A tyrosine on one of the target's helices offers a binder both a broad aromatic face and a hydrogen-bonding partner, in a site that also spans several strands and acidic loops. The target is a HicB-like antitoxin domain-containing protein from a toxin-antitoxin system.

Target sequence: MSYQISIIIEKDEDGYYAYCPQLEGCQSQGDTVEEVKRNIQEAIELYLSTLSEEEKETLLNQEILTMSIEVNVA

The starting design is a 94-residue minibinder: SEAADKPRRIRKAMRKGVRRRKSLNPDDPGAHRLLDTMEDAIDNATLGNADRLKAEVLAEAAEARREGTSPLLVTALVISFKVILRNLLEAIAQ

Predicted starting complex, target first:
Amino acid sequence: MSYQISIIIEKDEDGYYAYCPQLEGCQSQGDTVEEVKRNIQEAIELYLSTLSEEEKETLLNQEILTMSIEVNVA
Amino acid sequence: SEAADKPRRIRKAMRKGVRRRKSLNPDDPGAHRLLDTMEDAIDNATLGNADRLKAEVLAEAAEARREGTSPLLVTALVISFKVILRNLLEAIAQ
Repeated sequence: MSYQISIIIEKDEDGYYAYCPQLEGCQSQGDTVEEVKRNIQEAIELYLSTLSEEEKETLLNQEILTMSIEVNVA
Repeated sequence: SEAADKPRRIRKAMRKGVRRRKSLNPDDPGAHRLLDTMEDAIDNATLGNADRLKAEVLAEAAEARREGTSPLLVTALVISFKVILRNLLEAIAQ
């Protein structure tokens, strides 16, 4: 079964850090975007495999949206 | 070299993740001890002690559950730890 899960990737001087807002505790790191995506995907897939269908439904009922807004600072 | 620095980067990322998870769970001492145990394991892991360190993390995870930490949180933390540990050991073996 296929699911859409949101991840956030942060880059700093040491590489990429990823976490999943829908799954507290799921996180990973990598030296490239491709590596960190693969690592967090594996962690998410393993975690979802431990959940009942009802638990997965509850999790997936949350939608994560991102957007950019303009702000002005004096 | 960048390859030689990968264990350091993995350990630093683990410390960052631990701080973030503690701040999200400020009133959960079981989660804090589990996170501390995971951080210590990643800081000290070698090819020779990894199985023992993993067992220590699993024991602390069981303790956190008994102390009331959400089973879903504990499971997510343990799974993420196992992936991080494997990646660390692979980086060390290079």

Binder helix 1 presents lysines and arginines to the target's acidic residues, while helix 4 lies against that tyrosine, Y47, and its neighbours. All structures and outcomes here are computed, with nothing measured at the bench. Every substitution is in the binder, and each candidate is built on and compared with the baseline, the best design so far.

## Candidate 1: R52→A

R52, in binder helix 3, has no consistent contact with the target. With alanine there, computed binding is essentially unchanged. The alanine makes no lasting contact either, as expected away from the interface, and the baseline keeps arginine.

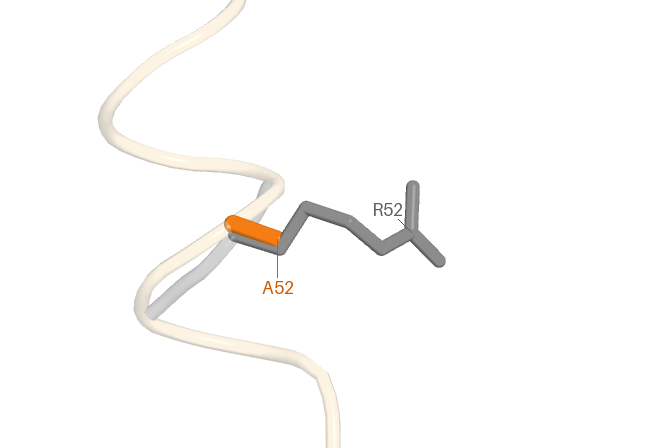
R52→A, with no target residue near enough to draw; close-ups show old side chains in gray, new ones in orange and target residues in blue. Only one of the repeated predictions is pictured each time, with dashes for its possible hydrogen bonds; only those that persist from model to model count as bonds in the text.

## Candidate 2: R86→K

R86, in helix 4, forms a salt bridge with target E42. The candidate performs about the same in silico and is not kept. Lysine preserves the bridge, so either positive side chain seems adequate.

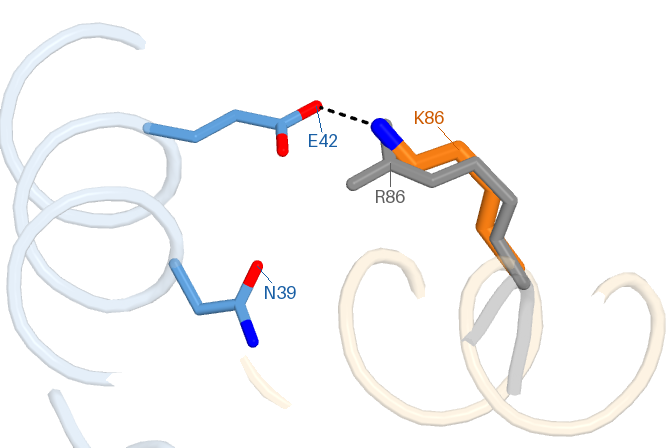
R86→K beside target N39 and E42.

## Candidate 3: G17→S and R20→I

In helix 1, G17 only grazes target Y17 and Q27, while R20 pairs with target E10 and rests against Y17 and Y19. The modelled interaction holds level, so neither substitution is retained. Serine contacts target Y17 and hydrogen-bonds to Q27, while isoleucine keeps only Y17. Gains and losses may cancel.

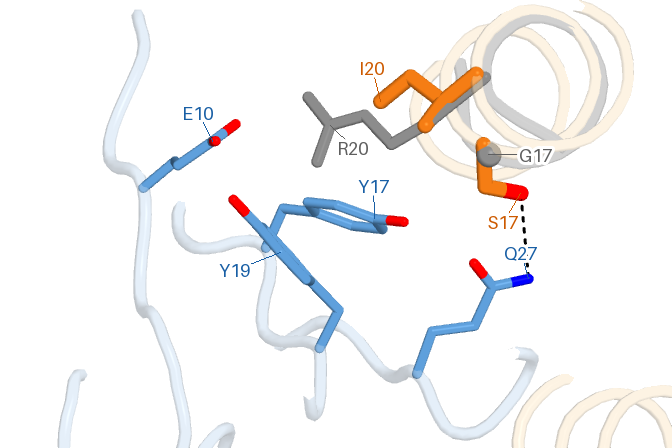
G17→S and R20→I with target E10, Y17, Y19 and Q27.

## Candidate 4: I42→F and N87→Q

I42, in helix 2, has no regular target partner, and N87, in helix 4, hydrogen-bonds to target N39. Computed binding goes up, and both substitutions enter the baseline.

The longer glutamine hydrogen-bonds to target Q29 as well as N39, and binder M14 settles against target Y17 and Q29. F42 stays off the interface but could affect the binder's own packing, so neither substitution can take sole credit.

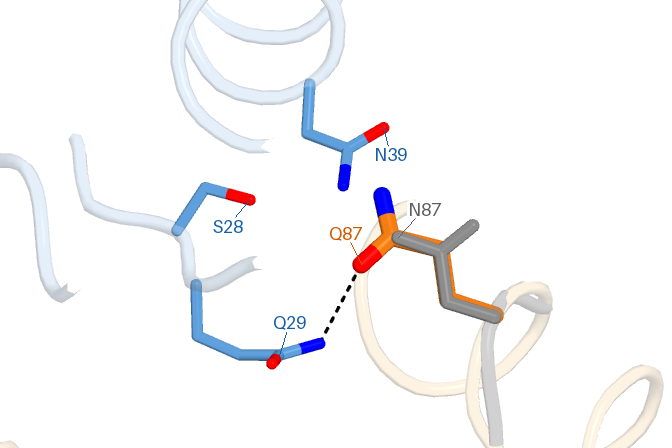
N87→Q near target S28, Q29 and N39.

## Candidate 5: I84→H

I84, in helix 4, lies against target strand residues Q27 and S28. Histidine underperforms badly in silico and is dropped. It keeps those neighbours and adds a hydrogen bond to the Q27 backbone, but binder I10 and M14 lose their target contacts. The polar ring probably fits poorly enough to disturb helix 1.

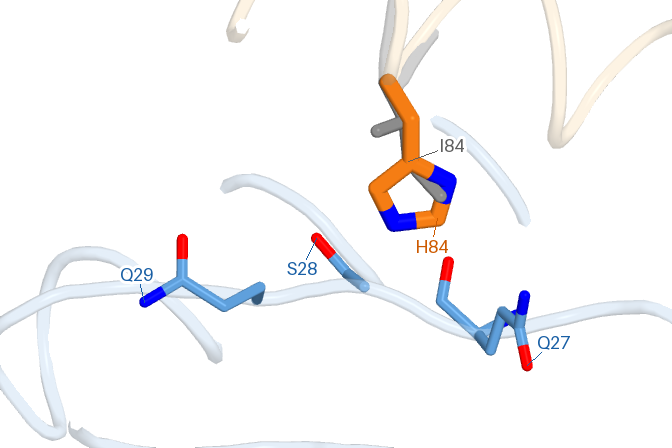
I84→H against target Q27, S28 and Q29.

## Candidate 6: K6→L

K6, early in helix 1, forms salt bridges with target D31 and E35. The modelled interaction gets much weaker, and lysine stays. Leucine merely brushes D31 and cannot pair with a carboxylate, which likely explains the loss.

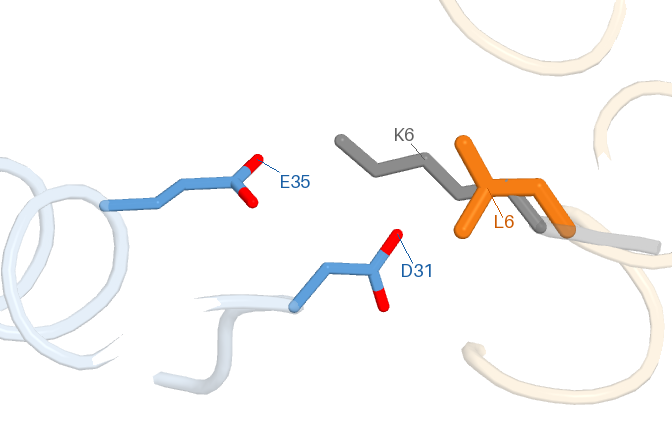
K6→L facing target D31 and E35.

## Candidate 7: M14→F

M14, in helix 1, nestles against target Y17 and Q29. Computed binding goes down, leaving the baseline as it was. Phenylalanine loses both contacts and only skims target Q27. Its rigid ring may be unable to follow the path of a flexible methionine.

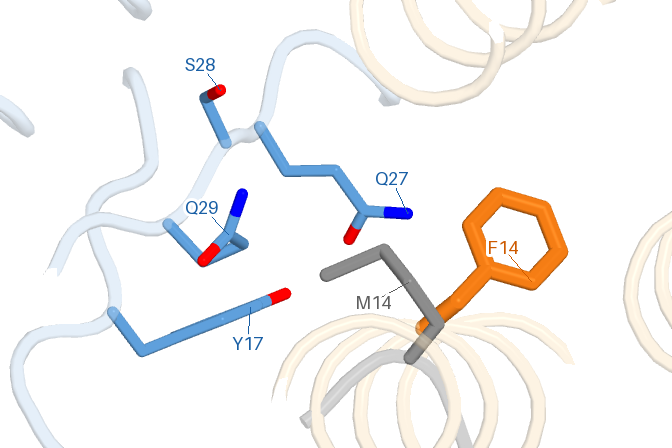
M14→F near target Y17, Q27, S28 and Q29.

## Candidate 8: V83→I

V83, in helix 4, sits against target E42 and A43. In silico the result is roughly a tie, so valine remains. Isoleucine touches the same residues, suggesting that the extra carbon fits but adds little.

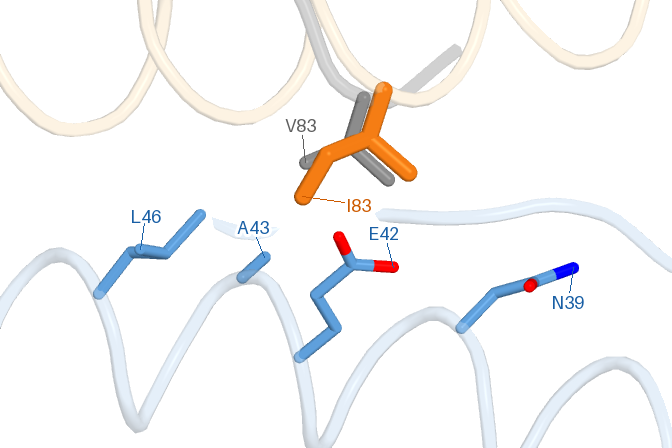
V83→I beside target N39, E42, A43 and L46.

## Candidate 9: R9→K

R9, in helix 1, leans on target D14 and forms a salt bridge with D31. This candidate underperforms in silico and is set aside. Lysine still touches D14 but loses the bridge, so arginine's longer reach and broader charged group appear to matter.

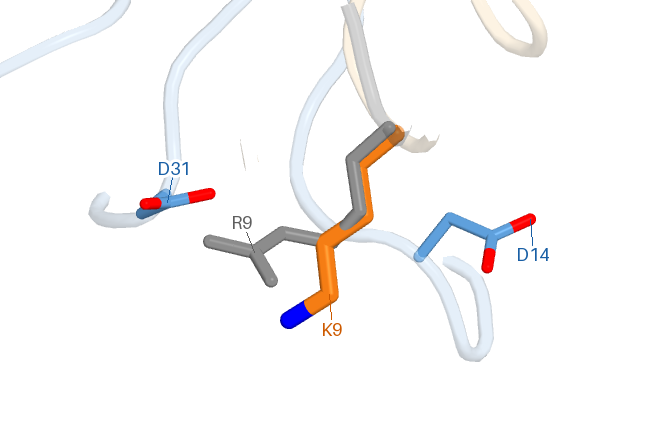
R9→K with target D14 and D31.

## Candidate 10: M14→L

Leucine now replaces the methionine that contacts target Y17 and Q29. The modelled interaction weakens, and methionine is retained. Leucine finds no stable target contact. As with phenylalanine, hydrophobicity seems insufficient without methionine's slender, flexible shape.

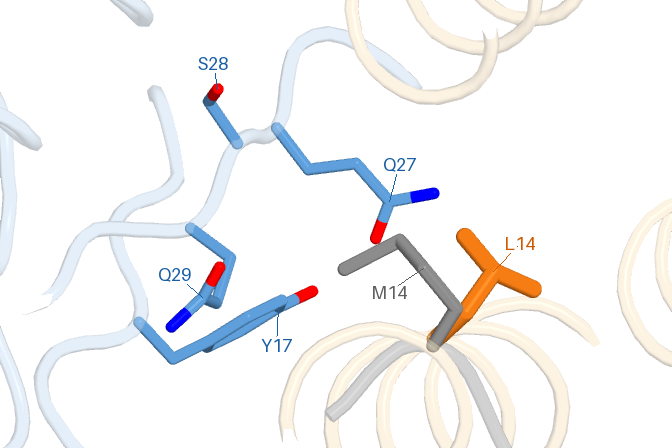
M14→L near target Y17, Q27, S28 and Q29.

## Candidate 11: S80→M

S80, in helix 4, hydrogen-bonds to the target backbone at G25 and Q27. Computed binding falls sharply, so the substitution is discarded. Methionine lies against Q27 but has no hydroxyl to make those bonds, and its bulk probably hinders a close approach.

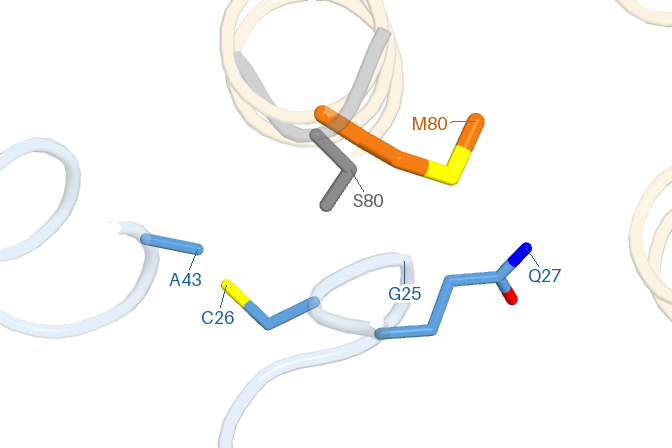
S80→M with target G25, C26, Q27 and A43.

## Candidate 12: L73→K and R86→K

In helix 4, L73 rests against target E24 and R86 pairs with target E42. Together the substitutions underperform in silico, and neither is kept.

K73 gains a salt bridge to E24, and K86 preserves the one to E42. R86→K alone was neutral on the earlier baseline, which casts suspicion on L73→K, though the new contacts do not explain the decline.

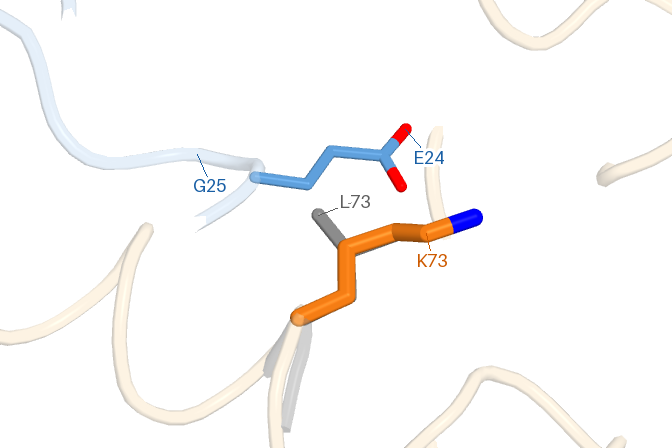
L73→K beside target E24 and G25.

## Candidate 13: K16→E and I84→L

K16, in helix 1, forms salt bridges with target E10 and D12, while I84 contacts target Q27 and S28. The modelled interaction becomes far weaker, and the baseline stands.

Glutamate touches target Y17 but loses the bridges and brings negative charge to an acidic patch. Leucine keeps only S28, and binder I10 and M14 disengage, as they did with I84→H. Either substitution, or both, could be responsible.

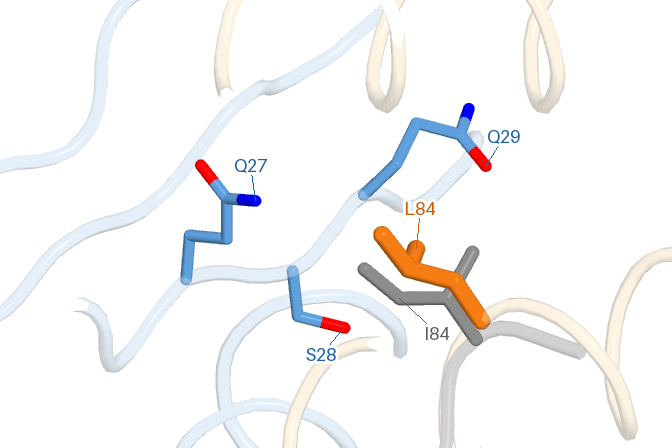
I84→L against target Q27, S28 and Q29.

## Candidate 14: K6→H and A13→G

In helix 1, K6 pairs with target D31 and E35, and A13 touches target Q29. Computed binding drops steeply, and the pair is rejected.

Histidine, shorter and mostly uncharged, hardly reaches either acid, echoing K6→L. Glycine loses the Q29 contact and may also loosen the helix, so the blame cannot be divided.

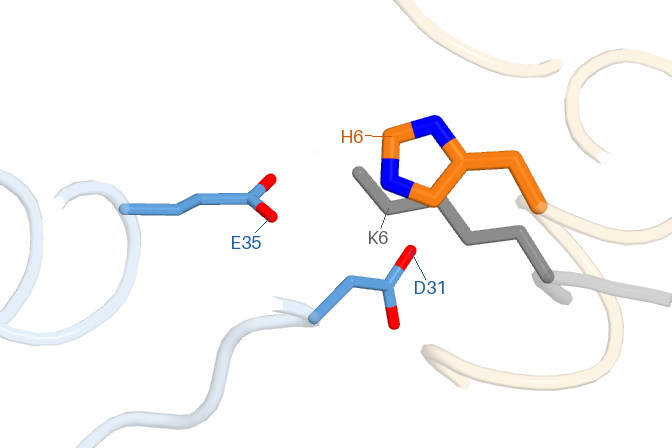
K6→H facing target D31 and E35.

## Candidate 15: N25→H

N25, in a binder loop, makes only glancing contact with target E24 in the current baseline. Histidine outperforms it in silico and is carried forward. The ring both lies against E24 and hydrogen-bonds to it, plausibly securing this edge of the interface. Nearby, binder R21 gains contact with target Y19.

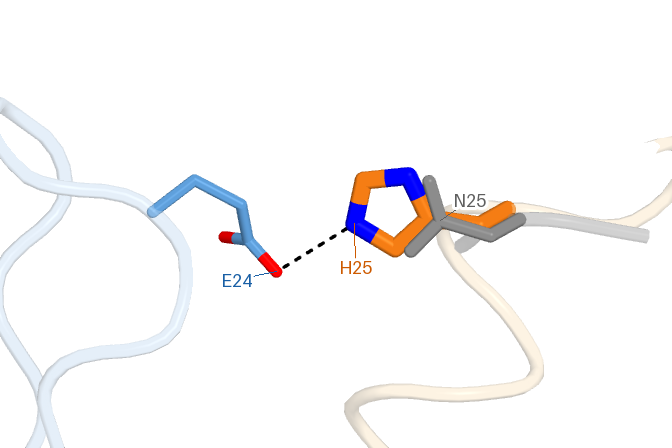
N25→H beside target E24.

## Candidate 16: K6→M and K12→V

K6 bridges to target D31 and E35, and K12, also in helix 1, to target E13 and D14. The modelled interaction is much weaker, so both lysines stay.

Methionine scarcely meets D31, and valine keeps only an uncharged contact with D14. The effects are not separated, but every replacement of K6 has accompanied a large predicted loss, consistent with a need for its charge.

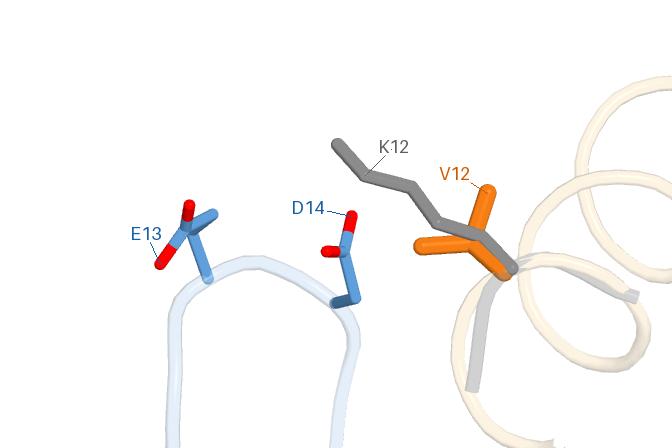
K12→V near target E13 and D14.

## Candidate 17: R21→N

R21, in helix 1, lies against target Y19 and Q27 and forms a salt bridge with E24. Computed binding rises, and asparagine joins the baseline.

It trades those contacts for a hydrogen bond to target Q27, while binder M14 regains target Y17 and binder K16 pairs with target E10. A compact polar residue may let the helix seat better, although the contacts alone do not settle why.

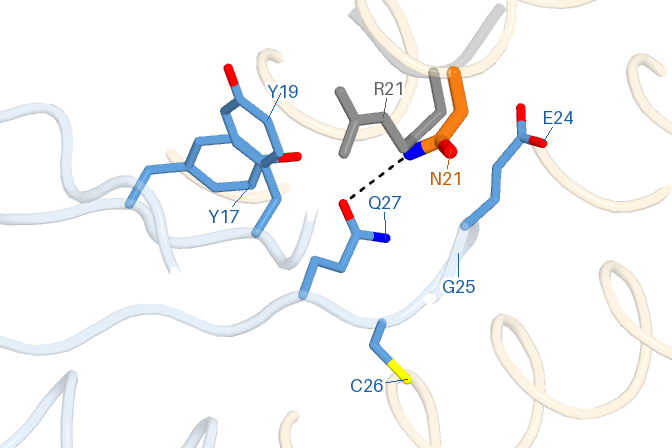
R21→N among target Y17, Y19, E24 and Q27.

## What this target wants

The best design carries R21→N, N25→H, I42→F and N87→Q. It far outperforms the starting design in silico, and its interface is predicted with confidence.

Final sequence: SEAADKPRRIRKAMRKGVRRNKSLHPDDPGAHRLLDTMEDAFDNATLGNADRLKAEVLAEAAEARREGTSPLLVTALVISFKVILRQLLEAIAQ

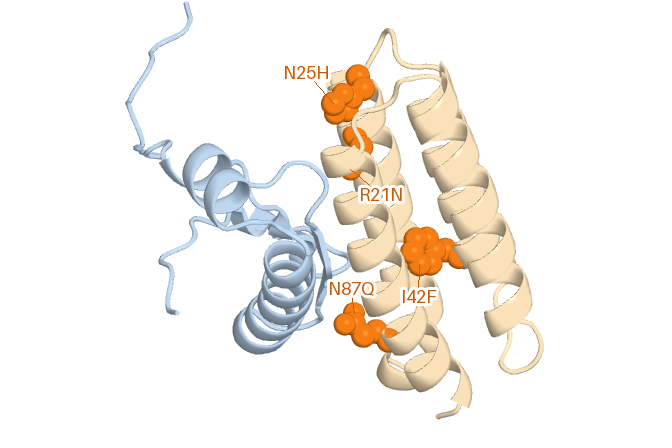
The final complex, with the target in pale blue, the binder in pale orange and side chains that differ from the start as orange spheres.

On binder helix 1, the predictions favor positive side chains that reach the target's acids: lysine at 6 for D31 and E35, and arginine at 9 for D31. K12 and K16 fit this pattern but were never changed alone. Against the target's strands, they favor flexible methionine at 14 and compact, polar asparagine at 21, followed by histidine at loop position 25 for target E24.

On helix 4, they favor serine at 80 for the target backbone and isoleucine at 84. Valine or isoleucine serves at 83, and arginine or lysine at 86. Glutamine at 87 links target Q29 and N39, though it was introduced only alongside F42. Binder L72, T75, A76 and I79 surround target Y47, but their importance is untested.

The predictions argue against removing the charge at 6, placing a bulky residue at 80, or swapping side chains at 9, 14 and 84 on chemical resemblance alone. They also caution against chasing individual bonds, since an added salt bridge or hydrogen bond can accompany weaker computed binding.